A lone phenylalanine stands out among the aliphatic, polar and charged side chains of the helical site on this target, a TraR/DksA family transcriptional regulator from Rubrobacteraceae. The design facing it is a 63-residue minibinder.

Target sequence: MSDGGIDRRFVERQRQRLLQLKEELERIQSGVEEDQRERREEGDFTQHDRGDQSQYLFSRSMDATLGEQVDRRLEEVNRALQKIEEGSYGVCDDTGERIPRGRLEAVPEAVRTLEAQQRYERERRPPA

Starting binder: SSFPPSPSSEILMDLFAELLQKMLGRPVDVPEDDLRAAVEYAEKNGNIHKGFQKLLDKYKKQQ

All structures here are predicted, and every verdict on binding is computed from them rather than measured. Each mutant is made from, and compared with, the best design so far.

## Mutant 1: Q62K

Is the Q62K mutant a weaker or stronger partner for the target?

Prediction: Apparently neither. Binder position 62 lies in a loop near the chain's end, where neither glutamine nor lysine makes lasting contact with the target. The added charge has no evident partner, and the starting design stays.

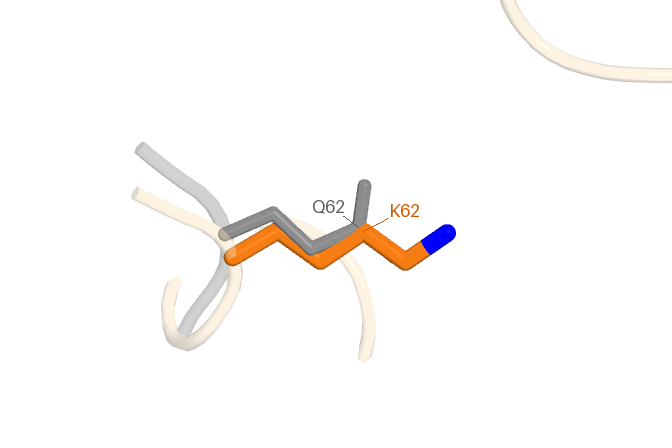
Q62K with the old binder overlaid on the new pose, the old side chain gray and the new orange; target residues, blue in these close-ups, are too distant to appear. Only one of the repeated predictions is pictured each time, with dashes for its possible hydrogen bonds; the text follows the consensus of the predictions, so the two can differ.

## Mutant 2: L56Y

Is L56Y better, worse or the same for binding?

Prediction: Far better. In the binder's third helix, Leu56 rests against target Phe58, and tyrosine keeps that partner. Its broad ring plausibly suits the aromatic neighbor better. Contacts also shift elsewhere: binder Leu15 gains target Gln69 as a hydrogen-bond partner and reaches Val70, while backbone hydrogen bonds to target Asp35 disappear. L56Y is carried forward.

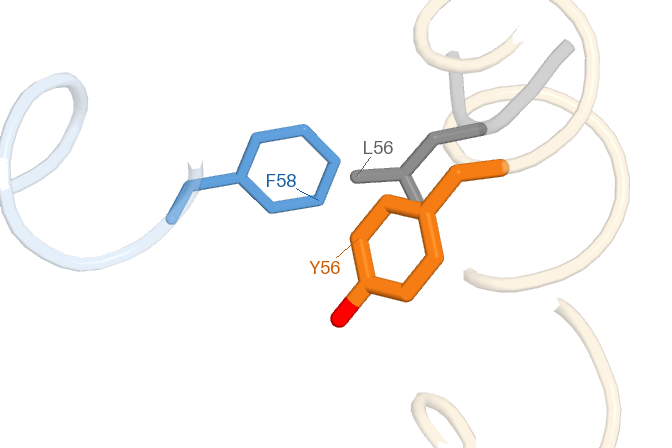
L56Y beside target Phe58.

## Mutant 3: L15I

After L15I, does the binder attach better than before?

Prediction: No, it attaches far less well. Leu15, in the binder's first helix, nestles among target Ile28, Leu66, Gln69 and Val70. Isoleucine only grazes this region. It is just as hydrophobic but branches nearer the backbone, so shape is the likely problem. Leu15 stays.

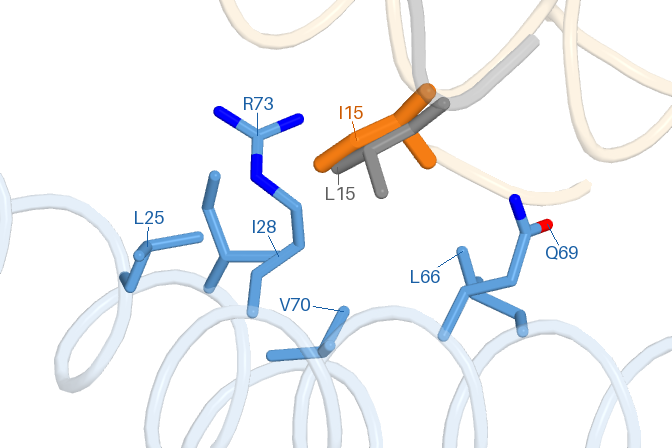
L15I among target Leu25, Ile28, Leu66, Gln69, Val70 and Arg73.

## Mutant 4: Q53E

Does Q53E enhance affinity, reduce it or leave it alone?

Prediction: Neutral. Gln53, in the binder's third helix, hydrogen-bonds to target Gln55 and touches Phe58. Glutamate keeps only the Phe58 contact, which suggests the hydrogen bond is worth little. The mutation is not kept.

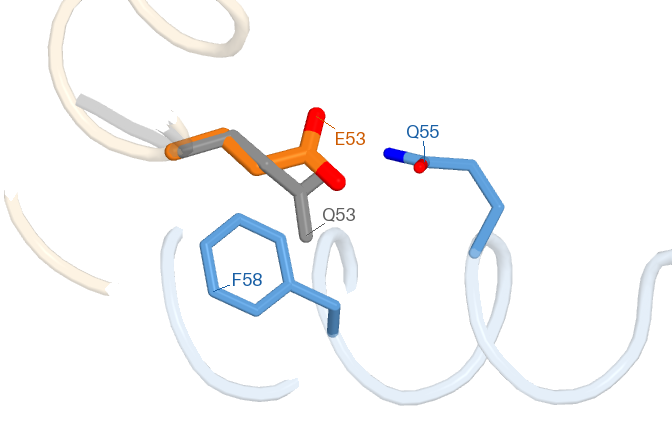
Q53E with target Gln55 and Phe58.

## Mutant 5: P7L

Does P7L make a weaker or stronger partner?

Prediction: Neither, it appears. Near the start of the binder's first helix, proline and leucine both lean on target Gln20. That polar neighbor probably offers little reward for extra hydrophobic surface. Pro7 stays.

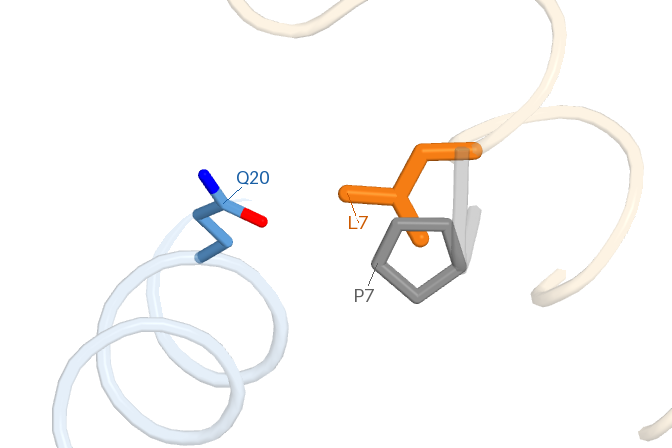
P7L next to target Gln20.

## Mutant 6: S8D

Is S8D better, worse or the same as the best design so far?

Prediction: About the same. Ser8, in the binder's first helix, lies against target Glu24, whereas aspartate hardly reaches it. Like charges might repel, but any cost seems small at this distance. Ser8 stays.

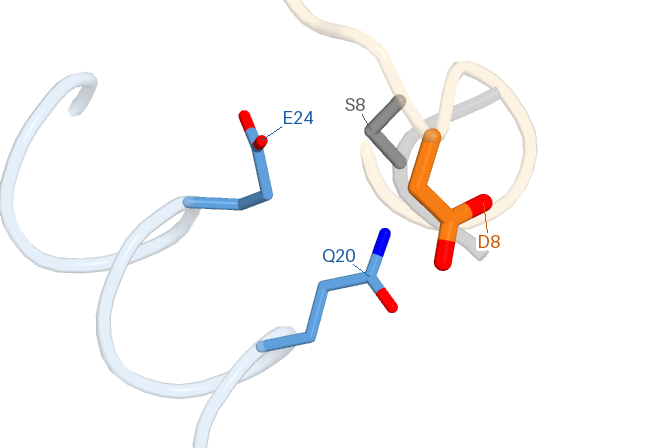
S8D near target Gln20 and Glu24.

## Mutant 7: D14E and N47S

Does the binder attach better after D14E and N47S?

Prediction: Yes, it attaches better. In the binder's first helix, the longer Glu14 preserves the salt bridge Asp14 makes with target Arg73. In the loop before its third helix, Ser47 hydrogen-bonds to target Asp35, where asparagine had no stable contact. Binder Leu12 and Ile48 also settle against target Ile28. The new hydrogen bond is an appealing explanation, but neither mutation is tested alone. Both are carried forward.

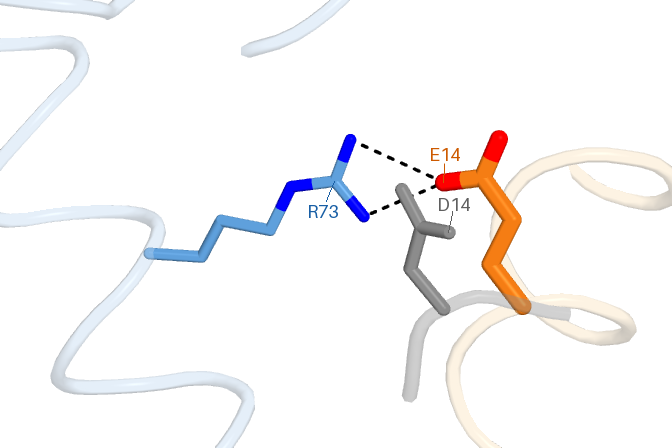
D14E with target Arg73.

## Mutant 8: P4Q and S8R

Is the P4Q and S8R mutant affinity-enhancing, affinity-reducing or neutral?

Prediction: Neutral. In the binder's opening loop, glutamine gives up the contact between Pro4 and target Arg27. Binder Arg8 reaches target Glu24 and Ile28, which serine only brushes, and forms a salt bridge with Glu24. It also approaches the positive Arg27, so attraction and repulsion may cancel. Neither mutation is kept.

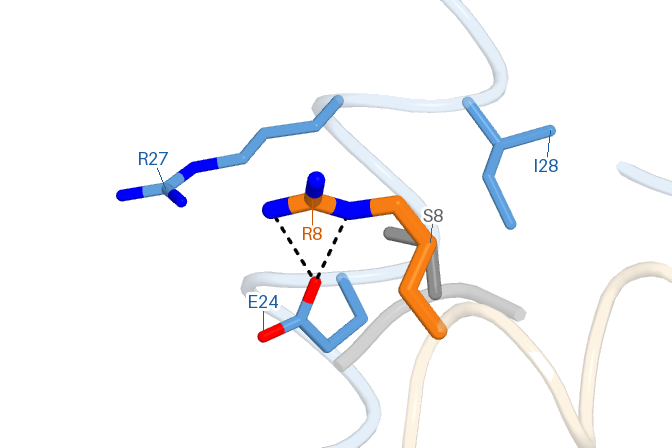
S8R with target Glu24, Arg27 and Ile28.

## Mutant 9: L15I and H49R

Do L15I and H49R give a weaker or stronger partner?

Prediction: Much weaker, it appears. Binder Ile15 keeps leucine's contact with target Ile28 but loses Leu66. In the binder's third helix, His49 hydrogen-bonds to target Asp63; arginine forms a salt bridge there but brings its charge close to target Arg39. The earlier L15I result makes isoleucine a suspect, though this pair cannot apportion the loss. Both are set aside.

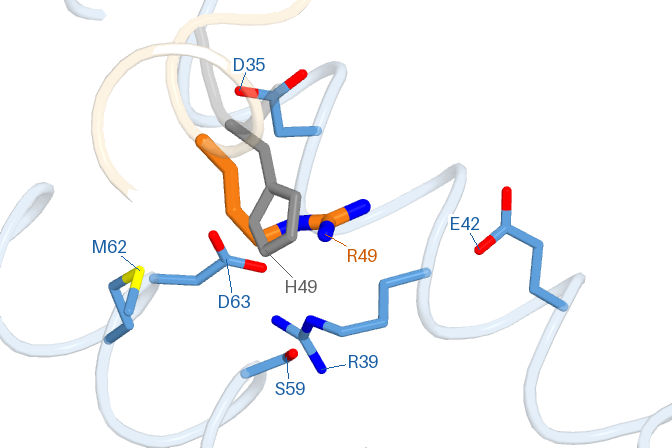
H49R among target Asp35, Arg39, Ser59, Met62 and Asp63.

## Mutant 10: P4Q and K22I

Is binding better, worse or the same with P4Q and K22I?

Prediction: Much the same. Binder Gln4 again lets go of target Arg27. In the binder's first helix, isoleucine lies against target Thr65 just as Lys22 does, suggesting that a hydrocarbon surface suffices for this contact. Neither mutation is kept.

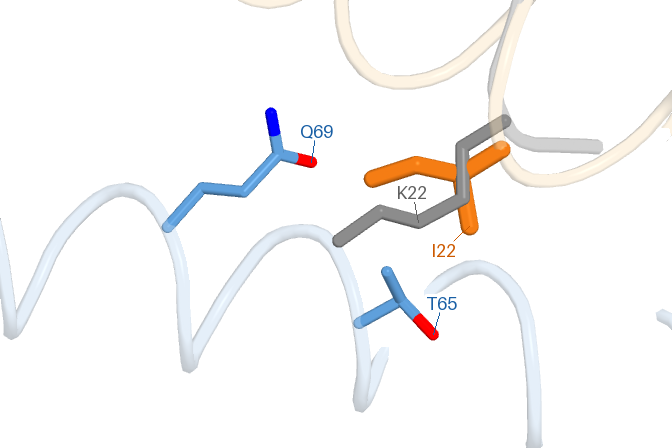
K22I near target Thr65 and Gln69.

## Mutant 11: L12Y and E18R

Do L12Y and E18R help the binder attach?

Prediction: No, it attaches far less well. Both lie in the binder's first helix. Tyr12 retains leucine's contact with target Ile28, but Arg18 scarcely meets target Gln69, to which Glu18 hydrogen-bonds. Binder Ile48 also loses its hold on target Gly31 and Asp35. Reversing a charge near target Arg72 and Arg73 could be costly, as could the bulkier ring. Both are discarded.

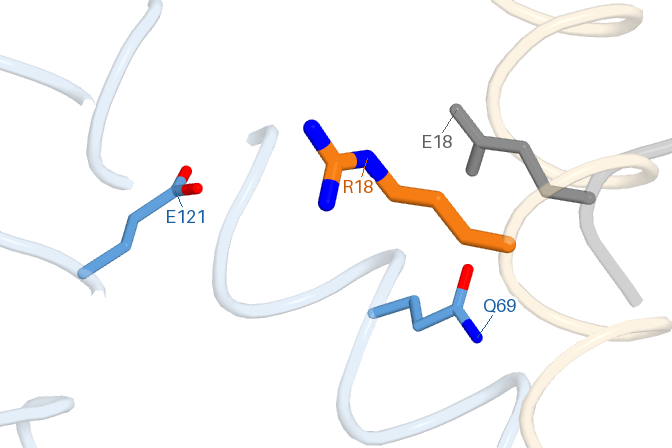
E18R with target Gln69 and Glu121.

## Mutant 12: L15I

How does L15I alone affect affinity, now that the binder carries Glu14 and Ser47?

Prediction: Affinity-reducing. Binder Ile15 touches target Ile28 and Val70 but loses Leu66, and binder Glu18 no longer hydrogen-bonds to target Gln69. The drop is smaller than in mutant 3, yet it again suggests that leucine's shape fits this hydrophobic patch better. Leu15 stays.

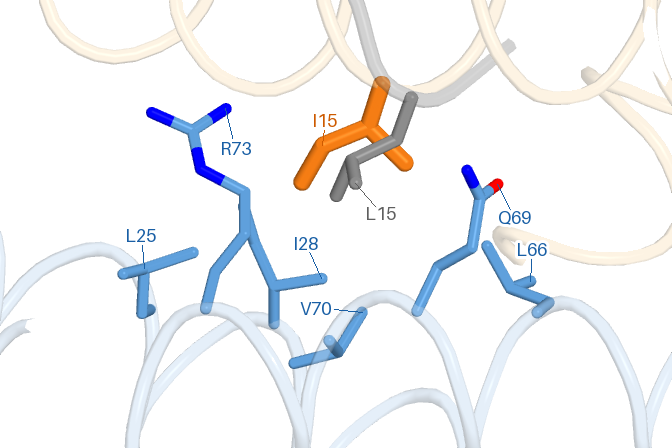
L15I with target Leu25, Ile28, Leu66, Gln69, Val70 and Arg73.

## Mutant 13: P4Q

Does P4Q by itself make a weaker or stronger partner?

Prediction: Apparently neither. The binder's opening loop loses its proline contact with target Arg27, and glutamine finds no replacement. That contact therefore seems dispensable, and its loss is a poor explanation for declines in other mutants. Pro4 stays.

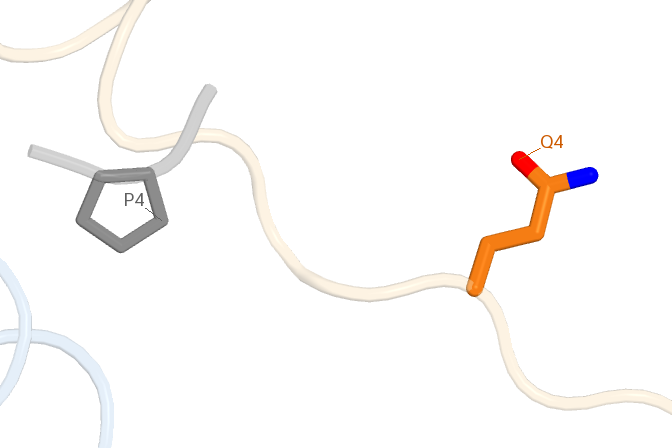
P4Q with the old binder overlaid on the new pose and no target residue near enough to show.

## Mutant 14: E18F and F52I

Is the E18F and F52I mutant better, worse or the same?

Prediction: Far worse. Binder Phe18 still touches target Gln69 but cannot make glutamate's hydrogen bond. In the binder's third helix, Ile52 meets target Met62 as Phe52 does, with a smaller side chain. Either the missing carboxylate or the missing ring at position 52 could be responsible. Neither mutation is kept.

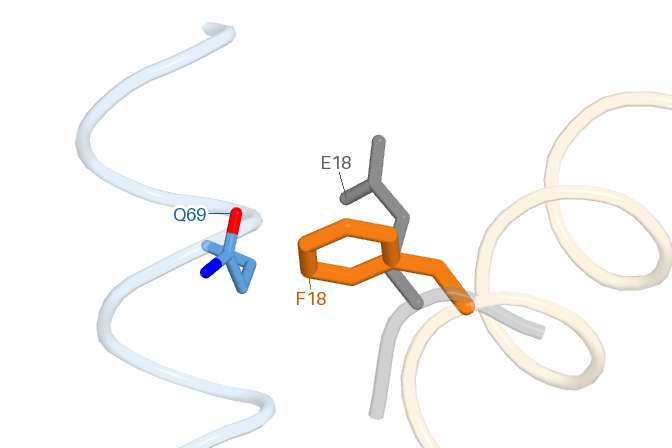
E18F against target Gln69.

## Mutant 15: S1E and M23Y

After S1E and M23Y, does the binder attach better?

Prediction: No, it attaches less well. At the binder's tip, Glu1 loses the backbone hydrogen bond Ser1 makes to target Glu34, perhaps through charge repulsion. In its first helix, Tyr23 keeps methionine's contacts with target Phe58 and Met62 and adds hydrogen bonds to Ser61, Thr65 and the nearby backbone. Binder Glu18 loses its bond to target Gln69. The contacts give no clear reason why losses outweigh gains. Both mutations are dropped.

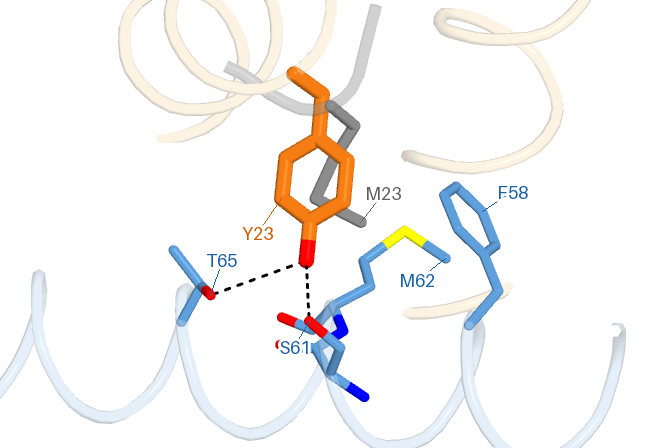
M23Y among target Phe58, Ser61, Met62 and Thr65.

## Mutant 16: E14D and L15S

Do E14D and L15S enhance affinity, reduce it or leave it alone?

Prediction: Strongly affinity-reducing. Beforehand, binder Glu14 pairs with target Arg73, and binder Leu15 sits against target Ile28 and Leu66. The mutant cannot be placed reliably on the target, so its contacts are unknown. Earlier designs accommodate Asp14, making the small, polar serine on a hydrophobic patch the likelier cause. Neither is kept.

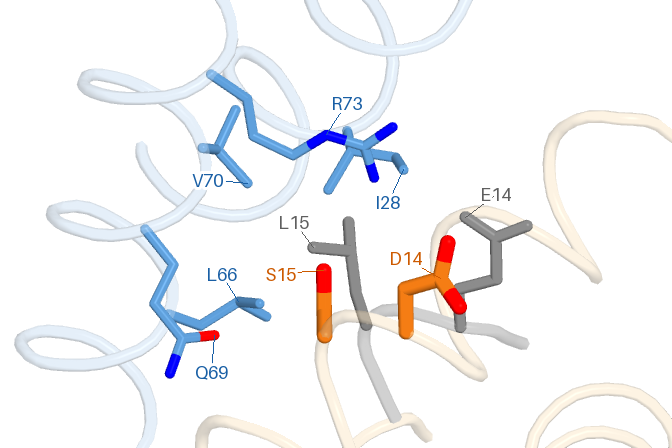
L15S and E14D in an uncertain pose near target Ile28, Leu66, Gln69, Val70 and Arg73.

## Mutant 17: H49L and Y56L

Is the binder a weaker or stronger partner with H49L and Y56L?

Prediction: Much weaker, it appears. Binder Leu49 preserves the backbone hydrogen bond to target Asp35 but loses histidine's bond to Asp63, leaving a nonpolar group among charges. Binder Leu56 still touches target Phe58, but reverses the gainful change of mutant 2. Both mutations plausibly contribute, and both are discarded.

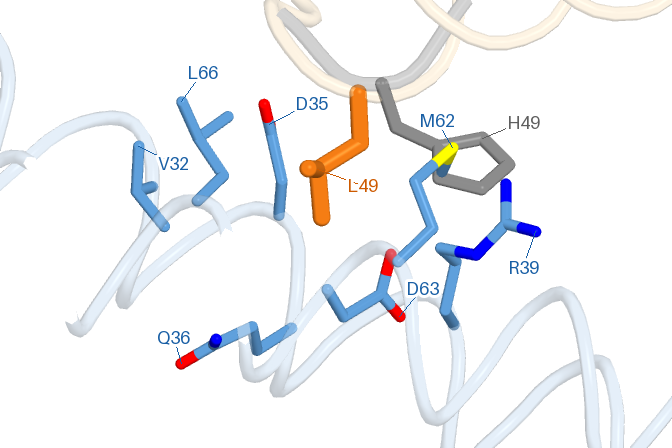
H49L among target Asp35, Arg39, Met62, Asp63 and Leu66.

## Mutant 18: L19Y

Is L19Y better, worse or the same for binding?

Prediction: Far worse. Leu19, in the binder's first helix, lies against target Thr65 and Leu66. Tyrosine keeps both, reaches Gln69 and hydrogen-bonds to the backbone of Met62. However, binder Glu18 loses its bond to target Gln69, and binder Met23 parts from target Met62. The ring may be too bulky here, displacing its neighbors despite its own added contacts. Leu19 stays.

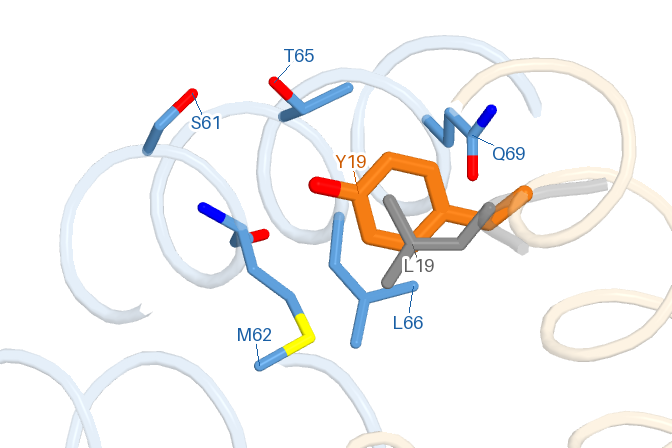
L19Y among target Ser61, Met62, Thr65, Leu66 and Gln69.

## Mutant 19: L19A and H49R

Does the binder attach better after L19A and H49R?

Prediction: Yes, it attaches better. Binder Ala19 gives up target Thr65 but keeps Leu66. Binder Arg49 replaces histidine's hydrogen bond to target Asp63 with a salt bridge and adds a hydrogen bond to the backbone of Asp35, despite nearby Arg39. Binder Ile11 and Leu15 gain target Leu25 and Gln69, respectively, so the smaller alanine may let the first helix settle closer. Glu18 of the binder loses its bond to Gln69 here too, so that bond appears nonessential. Neither mutation is tested alone, and H49R also belongs to the much weaker mutant 9, so credit goes to the pair. Both are kept.

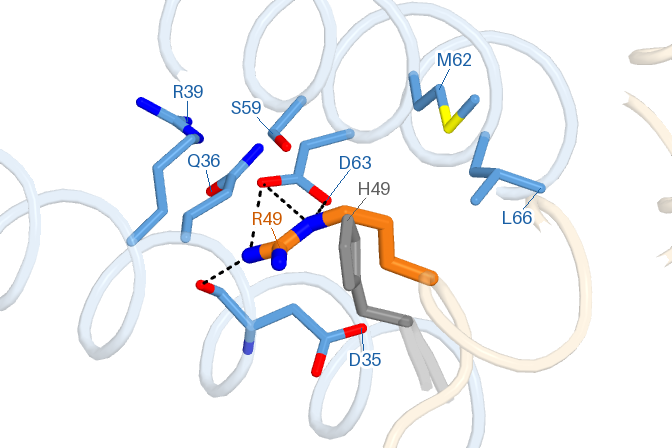
H49R with target Asp35, Arg39, Ser59, Met62, Asp63 and Leu66.

## What the target wants from a binder

Mutant 19 is the best design overall. It carries D14E, L19A, N47S, H49R and L56Y, has a confidently modelled interface and is predicted to bind far better than the start.

Final binder: SSFPPSPSSEILMELFAEALQKMLGRPVDVPEDDLRAAVEYAEKNGSIRKGFQKLYDKYKKQQ

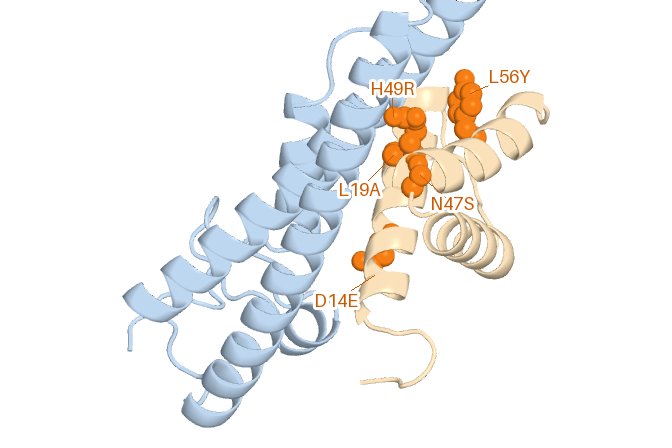
The final complex, with the target pale blue, the binder pale orange and side chains that differ from the start as orange spheres.

The predictions favor a closely fitted hydrophobic center. Binder Ile11, Leu12, Leu15 and Ile48 gather around target Ile28, with leucine preferred to isoleucine at position 15. Binder Met23, Phe52 and Tyr56 cover target Met62 and its neighbors, and tyrosine at 56, against target Phe58, is the clearest single gain. Facing target Leu66, binder position 19 accommodates leucine or, alongside Arg49, alanine.

Around that center, the favored design matches the target's charges. Binder Glu14 and Glu18 pair with target Arg73 and Arg72, binder Ser47 offers a hydroxyl to target Asp35, and binder Arg49 reaches target Asp35 and Asp63. The substitutions tried at binder positions 4, 7, 8, 22, 53 and 62 make little predicted difference.

The predictions argue against isoleucine at binder position 15 and tyrosine at 19. Less firmly, since these changes come in pairs, they discourage serine at 15, loss of the acid at 18 and leucine at 49. Extra contacts from a bulky side chain do not by themselves improve predicted binding.